The target was a cupin domain-containing protein from Sphingorhabdus.

Target sequence: MLVRSFQTETAEREEFAPAPDRLVNGNPAGETRNAYESADGRKYFGEWSCSAGAWRVNYSEWEYCRILEGNVRLTNNDGSVVEAGPGGNLVIEPGFEGVWENLTPVRKLYVIDLGEGGSE

Starting minibinder sequence: MRRFARRVLRKVERILAKEKRDRTHFYFRFRVGGITFILRRLMDGPYYLIYRRNGKRYRVKISDLEEHLRRLED

All structures and effects here come from computed predictions of the interface, and none was measured.

The first variant, Arg21Asp, was predicted to improve binding and became the working design. The arginine, in a binder loop, had only grazed target Arg22, whereas the aspartate hydrogen-bonded to it through its backbone. Removing a positive charge beside a target arginine may have helped the loop settle.

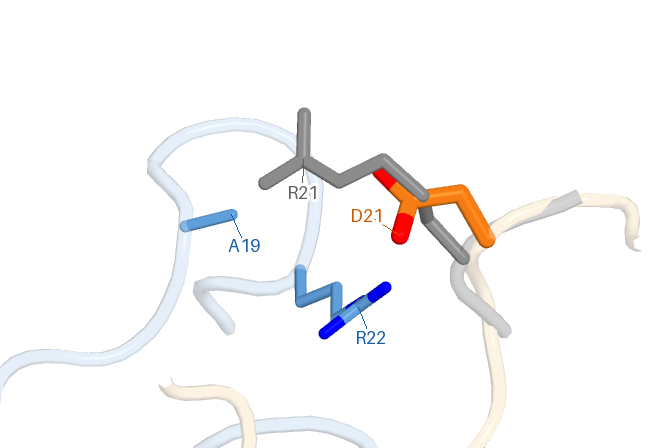
Arg21Asp near target Ala19 and Arg22, with the old side chain in gray, the new one in orange and target residues in blue. Dashes in these pictures mark polar contacts in a single prediction; some don't hold up in repeat predictions, and the text doesn't count them.

Arg29Gln and Pro46Lys together were predicted to be severely damaging. In the binder's first strand, Arg29 had made backbone hydrogen bonds with target Gly118 and Glu120, while the loop residue Pro46 lay just within reach of target Glu14. The variant could not be placed reliably on the target, leaving no contacts to show which change was responsible.

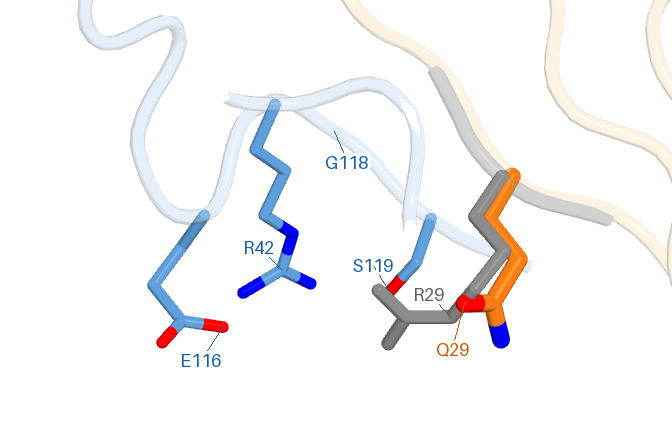
Arg29Gln, with the variant laid onto the earlier design's pose, near target Arg42, Glu116, Gly118 and Ser119.

For Arg40Met with Arg59Leu, the predicted effect was negative. Arg40, in the binder's second strand, had formed a salt bridge with target Glu37 and a hydrogen bond to target Tyr44. Methionine lay against target Tyr44 and Leu114 but made neither polar link. In the fourth strand, Leu59 lost the arginine's faint contacts with target Glu12 and Glu37. Both changes removed positive charge near Glu37, a plausible cost.

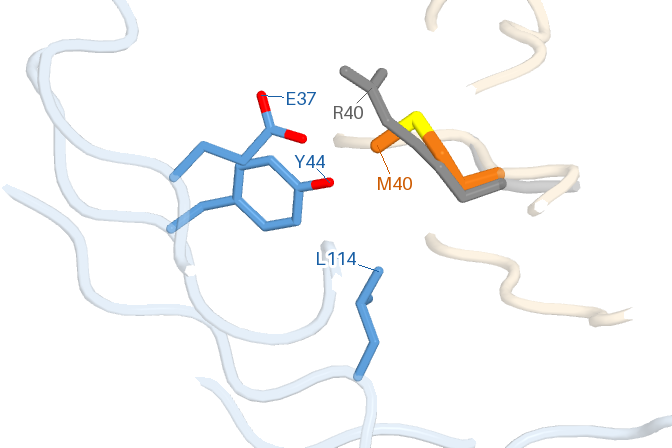
Arg40Met beside target Glu37, Tyr44 and Leu114.

Pairing Arg23Ile with Phe28Val was predicted to impair binding greatly. Binder loop position 23 traded a hydrogen bond to target Ser60 for packing against target Asn58. In the first strand, Phe28 had rested along target Gly118, Ser119 and Glu120, and the smaller valine missed Ser119. Binder Lys11 also lost its salt bridge with Glu120. Either change could have contributed.

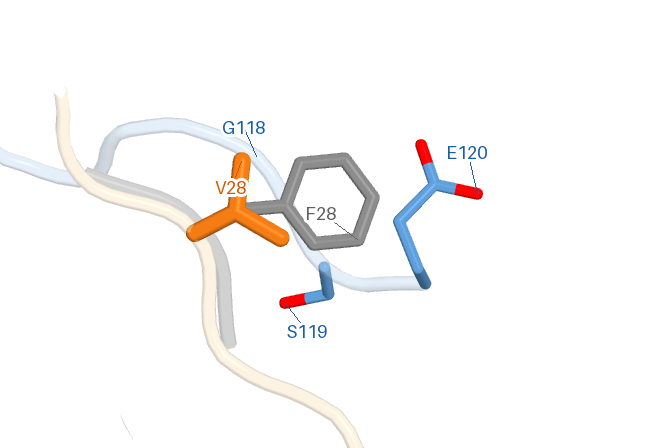
Phe28Val beside target Gly118, Ser119 and Glu120.

The variant carrying Asp22Trp and Arg59His was predicted to be advantageous, and both changes joined the working design. In the binder loop, Trp22 replaced a hydrogen bond to target Asn58 with packing against that residue and target Arg22. Binder His59 touched and hydrogen-bonded to target Glu37, which the arginine had hardly reached. Nearby, binder Arg57 gained hydrogen bonds to the backbone of target Ser38 and Ala39. The gain could have come from either site or both.

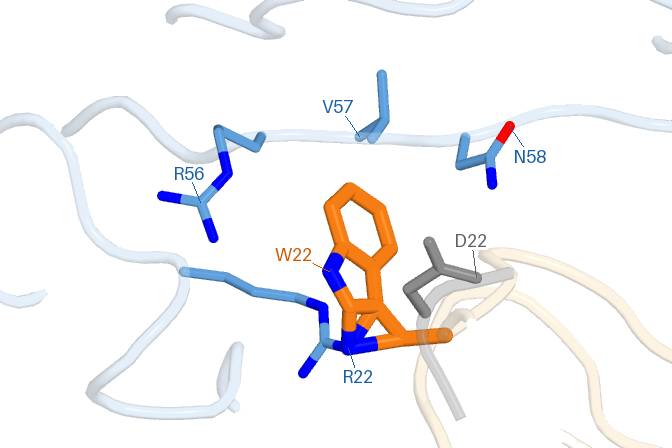
Asp22Trp with target Arg22, Arg56, Val57 and Asn58.

Phe28Tyr and Tyr48Phe were predicted to be tolerated, with no clear gain, so the working design stayed as it was. Binder Tyr28 kept the ring's packing and added hydrogen bonds to target Glu120 and the Ser119 backbone. In the third strand, Phe48 still touched target Glu14 but no longer hydrogen-bonded to it. The two effects may have cancelled, or both may have been small.

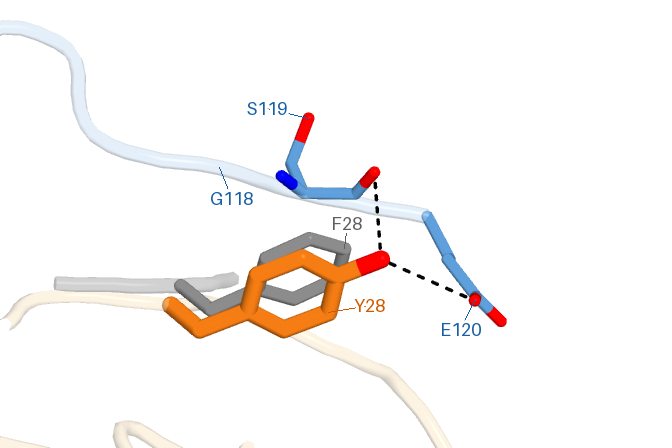
Phe28Tyr alongside target Gly118, Ser119 and Glu120.

On its own, Phe28Thr had a negative predicted effect. Threonine made a hydrogen bond to the backbone of target Gly118 but gave up the ring's packing from Gly118 to Glu120. Binder Arg57 also lost contacts with target Ser38 and Ala39. A small polar side chain was apparently a poor substitute for a broad aromatic surface.

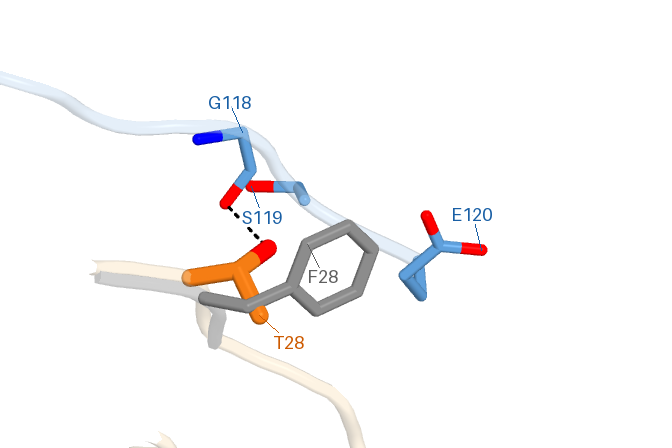
Phe28Thr next to target Gly118, Ser119 and Glu120.

Arg14Pro combined with Asp44Lys was predicted to be highly damaging, and no dependable bound structure emerged. Binder Arg14 had made no lasting target contact, but it sat in the helix, where proline tends to disrupt the backbone. The loop residue Asp44 had only brushed target Trp55, and lysine reversed its charge. A disturbed helix was one possible cause, though the two changes could not be separated.

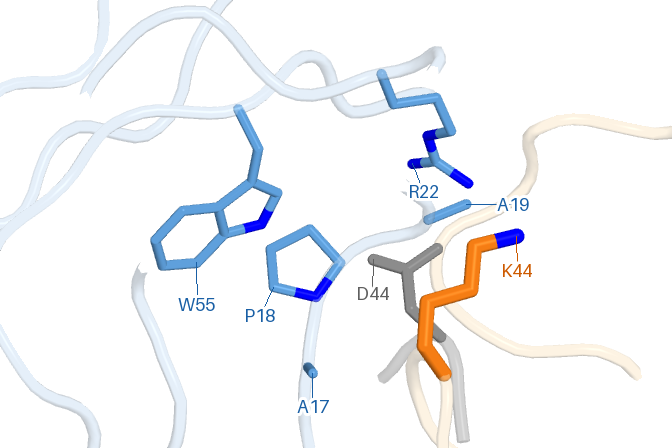
Asp44Lys with target Ala17, Pro18, Ala19, Arg22 and Trp55.

Arg23Asn left predicted binding about the same and was not kept. This binder loop position exchanged a hydrogen bond to target Ser60 for one to target Asn58, which suggested that a shorter, neutral polar residue could serve as well as arginine.

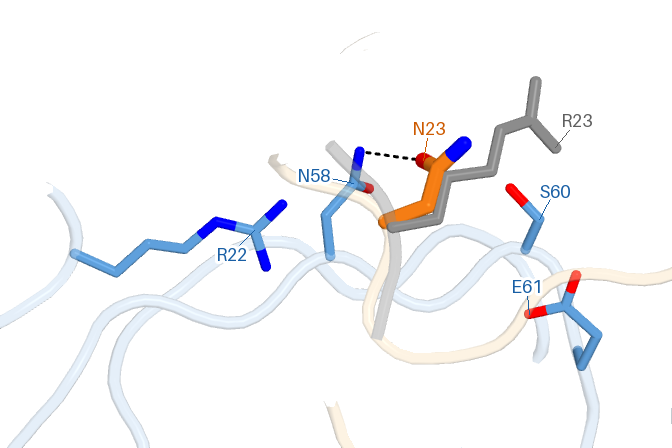
Arg23Asn among target Arg22, Asn58, Ser60 and Glu61.

Arg40Phe was predicted to impair binding. The ring still met target Tyr44, but the hydrogen bond to that residue and the salt bridge with target Glu37 disappeared. Binder Arg57 also let go of target Ser38 and Ala39. As in the methionine variant, nonpolar packing did not seem to make up for the arginine's polar links.

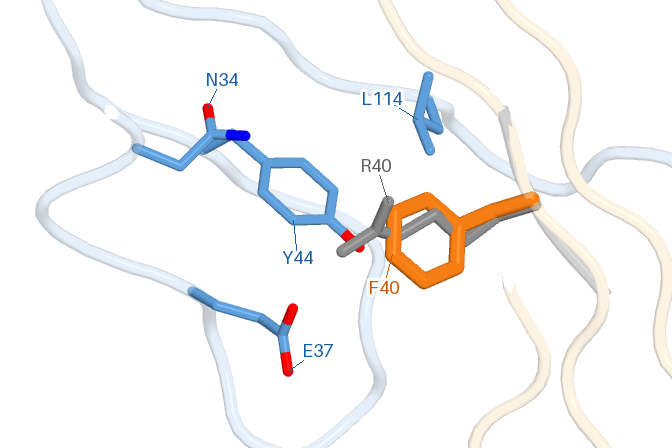
Arg40Phe near target Asn34, Glu37, Tyr44 and Leu114.

The predicted effect of Phe28Ile was negative. Isoleucine touched the same target residues as phenylalanine, Gly118 through Glu120, so the local contacts did not explain the drop. Elsewhere, binder Ile38 lost target Asp40, and binder Arg57 lost contacts with target Ser38 and Ala39. A flat ring may position this strand better than a beta-branched side chain, which would also fit the valine, threonine and tyrosine variants.

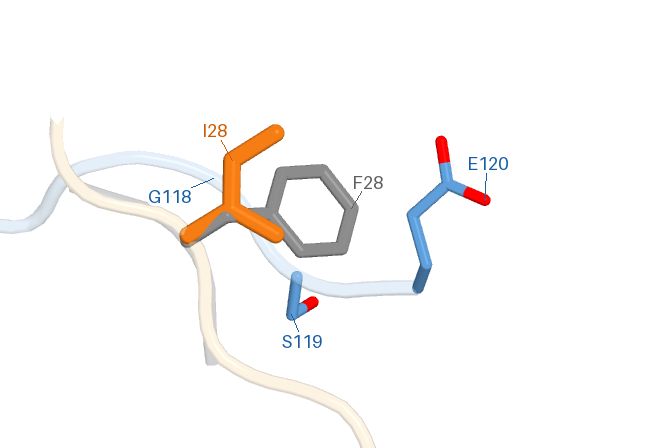
Phe28Ile with target Gly118, Ser119 and Glu120.

Asp44Tyr was predicted to be damaging. Where the aspartate had scarcely met target Trp55, tyrosine pressed against target Trp55 and Val57 and hydrogen-bonded to the backbone of target Arg56. Binder Met43 gained contact with target Phe16, while binder Arg57 stopped packing against target Ala39. These contacts offered no clear reason for the result, a reminder that a busier interface need not be a better one.

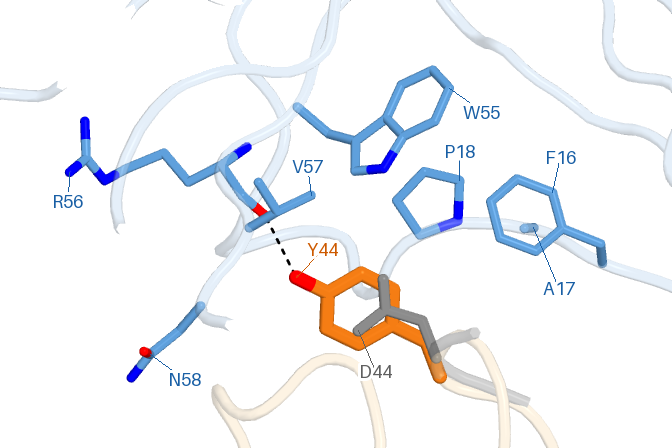
Asp44Tyr amid target residues including Phe16, Trp55, Arg56 and Val57.

Tyr27Glu with Arg31Lys, both in the binder's first strand, had a strongly negative predicted effect. Tyr27 had nestled among target Gly41, Arg42, Leu114 and Gly117 and hydrogen-bonded to the backbone of target Asp40. Glutamate gained a salt bridge with Arg42 and kept the backbone pairing with target Gly118, but lost the Asp40 bond and most of the packing. Lys31 gave up only a marginal contact with target Glu120. Losing the ring looked the likelier cause, although it was not tested alone.

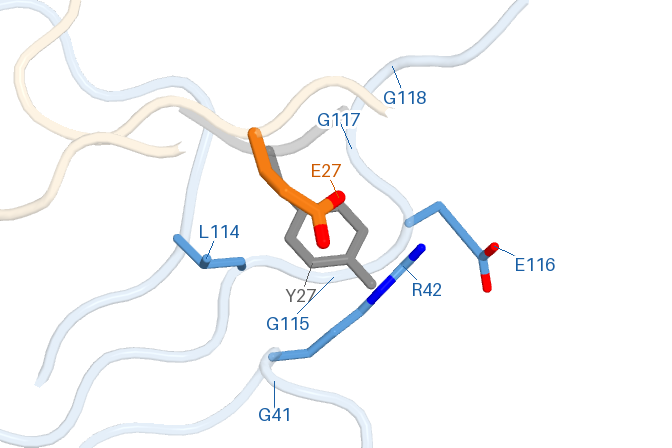
Tyr27Glu with target Gly41, Arg42 and the stretch from Leu114 to Gly118.

Together, Arg14Asp and Arg23Phe were predicted to impair binding. Binder helix position 14 had no stable target contact before or after. Phe23 lay against target Asn58 and Ser60 but lacked the arginine's hydrogen bond to Ser60. The loop may prefer a polar residue here, in line with the isoleucine and asparagine variants, though the charge reversal in the helix could also have mattered.

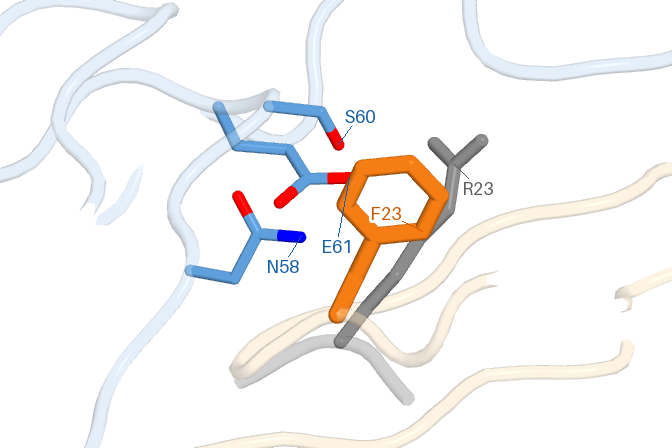
Arg23Phe beside target Asn58, Ser60 and Glu61.

His59Phe was predicted to be a damaging change. Histidine had hydrogen-bonded to target Glu37, whereas phenylalanine, whose ring has no such donor, made no consistent target contact. The salt bridge between binder Arg40 and Glu37 vanished too. This suggested that histidine's polarity helped organize the contacts around that glutamate.

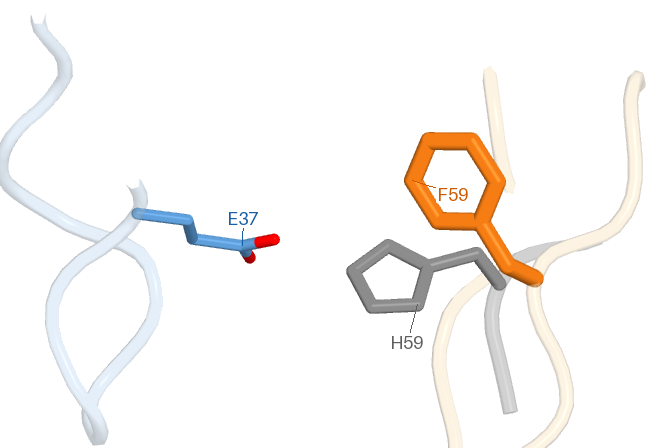
His59Phe and target Glu37.

Arg29Asp was predicted to be tolerated but brought no advantage, and it was left out of the working design. Aspartate turned a close approach of like charges into a salt bridge with target Arg42 and added a hydrogen bond to target Ser119. The backbone bonds with target Gly118 and Glu120 persisted. Why the better charge match did not help was unclear, but this position may contribute mainly through its backbone.

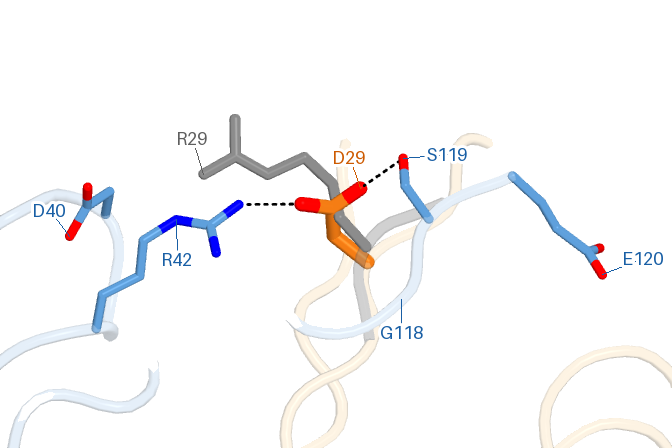
Arg29Asp near target Asp40, Arg42, Gly118, Ser119 and Glu120.

His25Ser was predicted to improve binding by a wide margin and entered the working design. In the binder loop, histidine had leaned on target Tyr59, Glu61, Ile112 and Leu114 and hydrogen-bonded to target Glu63. Serine kept contact with Glu61, added a hydrogen bond to it, and bonded to target Ser60 through its own backbone. The small side chain may have relieved crowding and let the loop make better-placed hydrogen bonds.

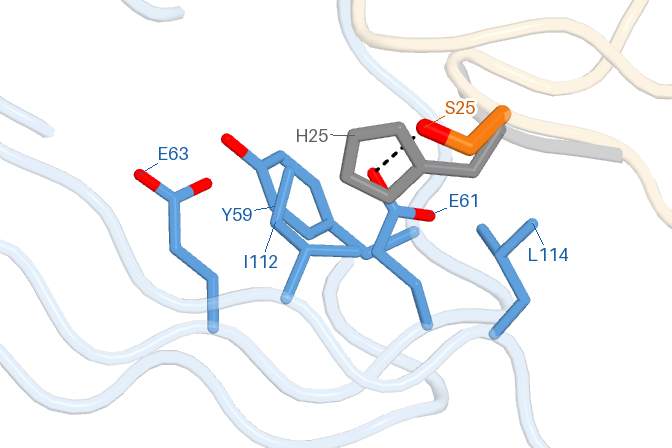
His25Ser with target Tyr59, Glu61, Glu63, Ile112 and Leu114.

For Thr24His, in the same loop, the predicted effect was negative. Threonine had held the backbone of target Asn58 through both its own backbone and its hydroxyl. Histidine gave up those bonds, instead touching target Val57 and Tyr59 and hydrogen-bonding to target Glu61. The short-range grip on the target backbone was probably worth more.

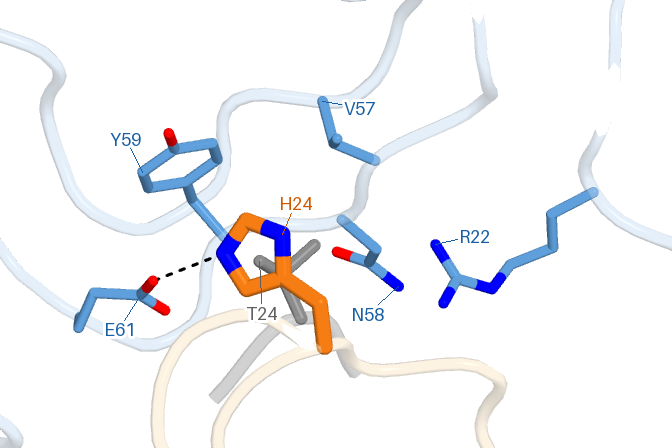
Thr24His among target Arg22, Val57, Asn58, Tyr59 and Glu61.

The best design overall carried Arg21Asp, Asp22Trp, His25Ser and Arg59His. It was predicted to bind far better than the starting minibinder, and its interface was modelled with confidence.

Final sequence: MRRFARRVLRKVERILAKEKDWRTSFYFRFRVGGITFILRRLMDGPYYLIYRRNGKRYHVKISDLEEHLRRLED

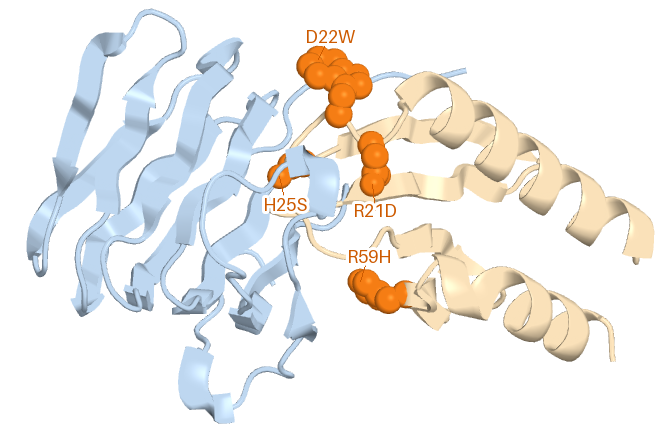
The whole final complex, with the target in pale blue, the binder in pale orange and the side chains that differ from the start as orange spheres.

Against this target, the predictions favored a binder loop that hydrogen-bonded closely to target Arg22, Asn58, Ser60 and Glu61. That meant aspartate at binder position 21, threonine at 24 and, above all, a small serine at 25. Tryptophan at 22 added packing, though its benefit was seen only alongside His59, and position 23 accepted either arginine or asparagine.

They also favored a first strand that paired its backbone with target Gly118 and Glu120 and presented aromatic rings: tyrosine at binder position 27 and phenylalanine, or probably tyrosine, at 28. The charge at 29 mattered little. Around target Glu37, the preferred binder side chains were hydrogen-bond donors, Arg40 and His59, with Arg57 supplying a further salt bridge.

The predictions argued against nonpolar residues at binder positions 40 and 59, beta-branched residues at 28, histidine at 24 or 25, and tyrosine at 44. Proline at 14, glutamate at 27, lysine at 44 or 46 and hydrophobic residues at 23 deserved caution, although each appeared only with a second change. Extra packing was generally a poor trade for a well-placed hydrogen bond or salt bridge.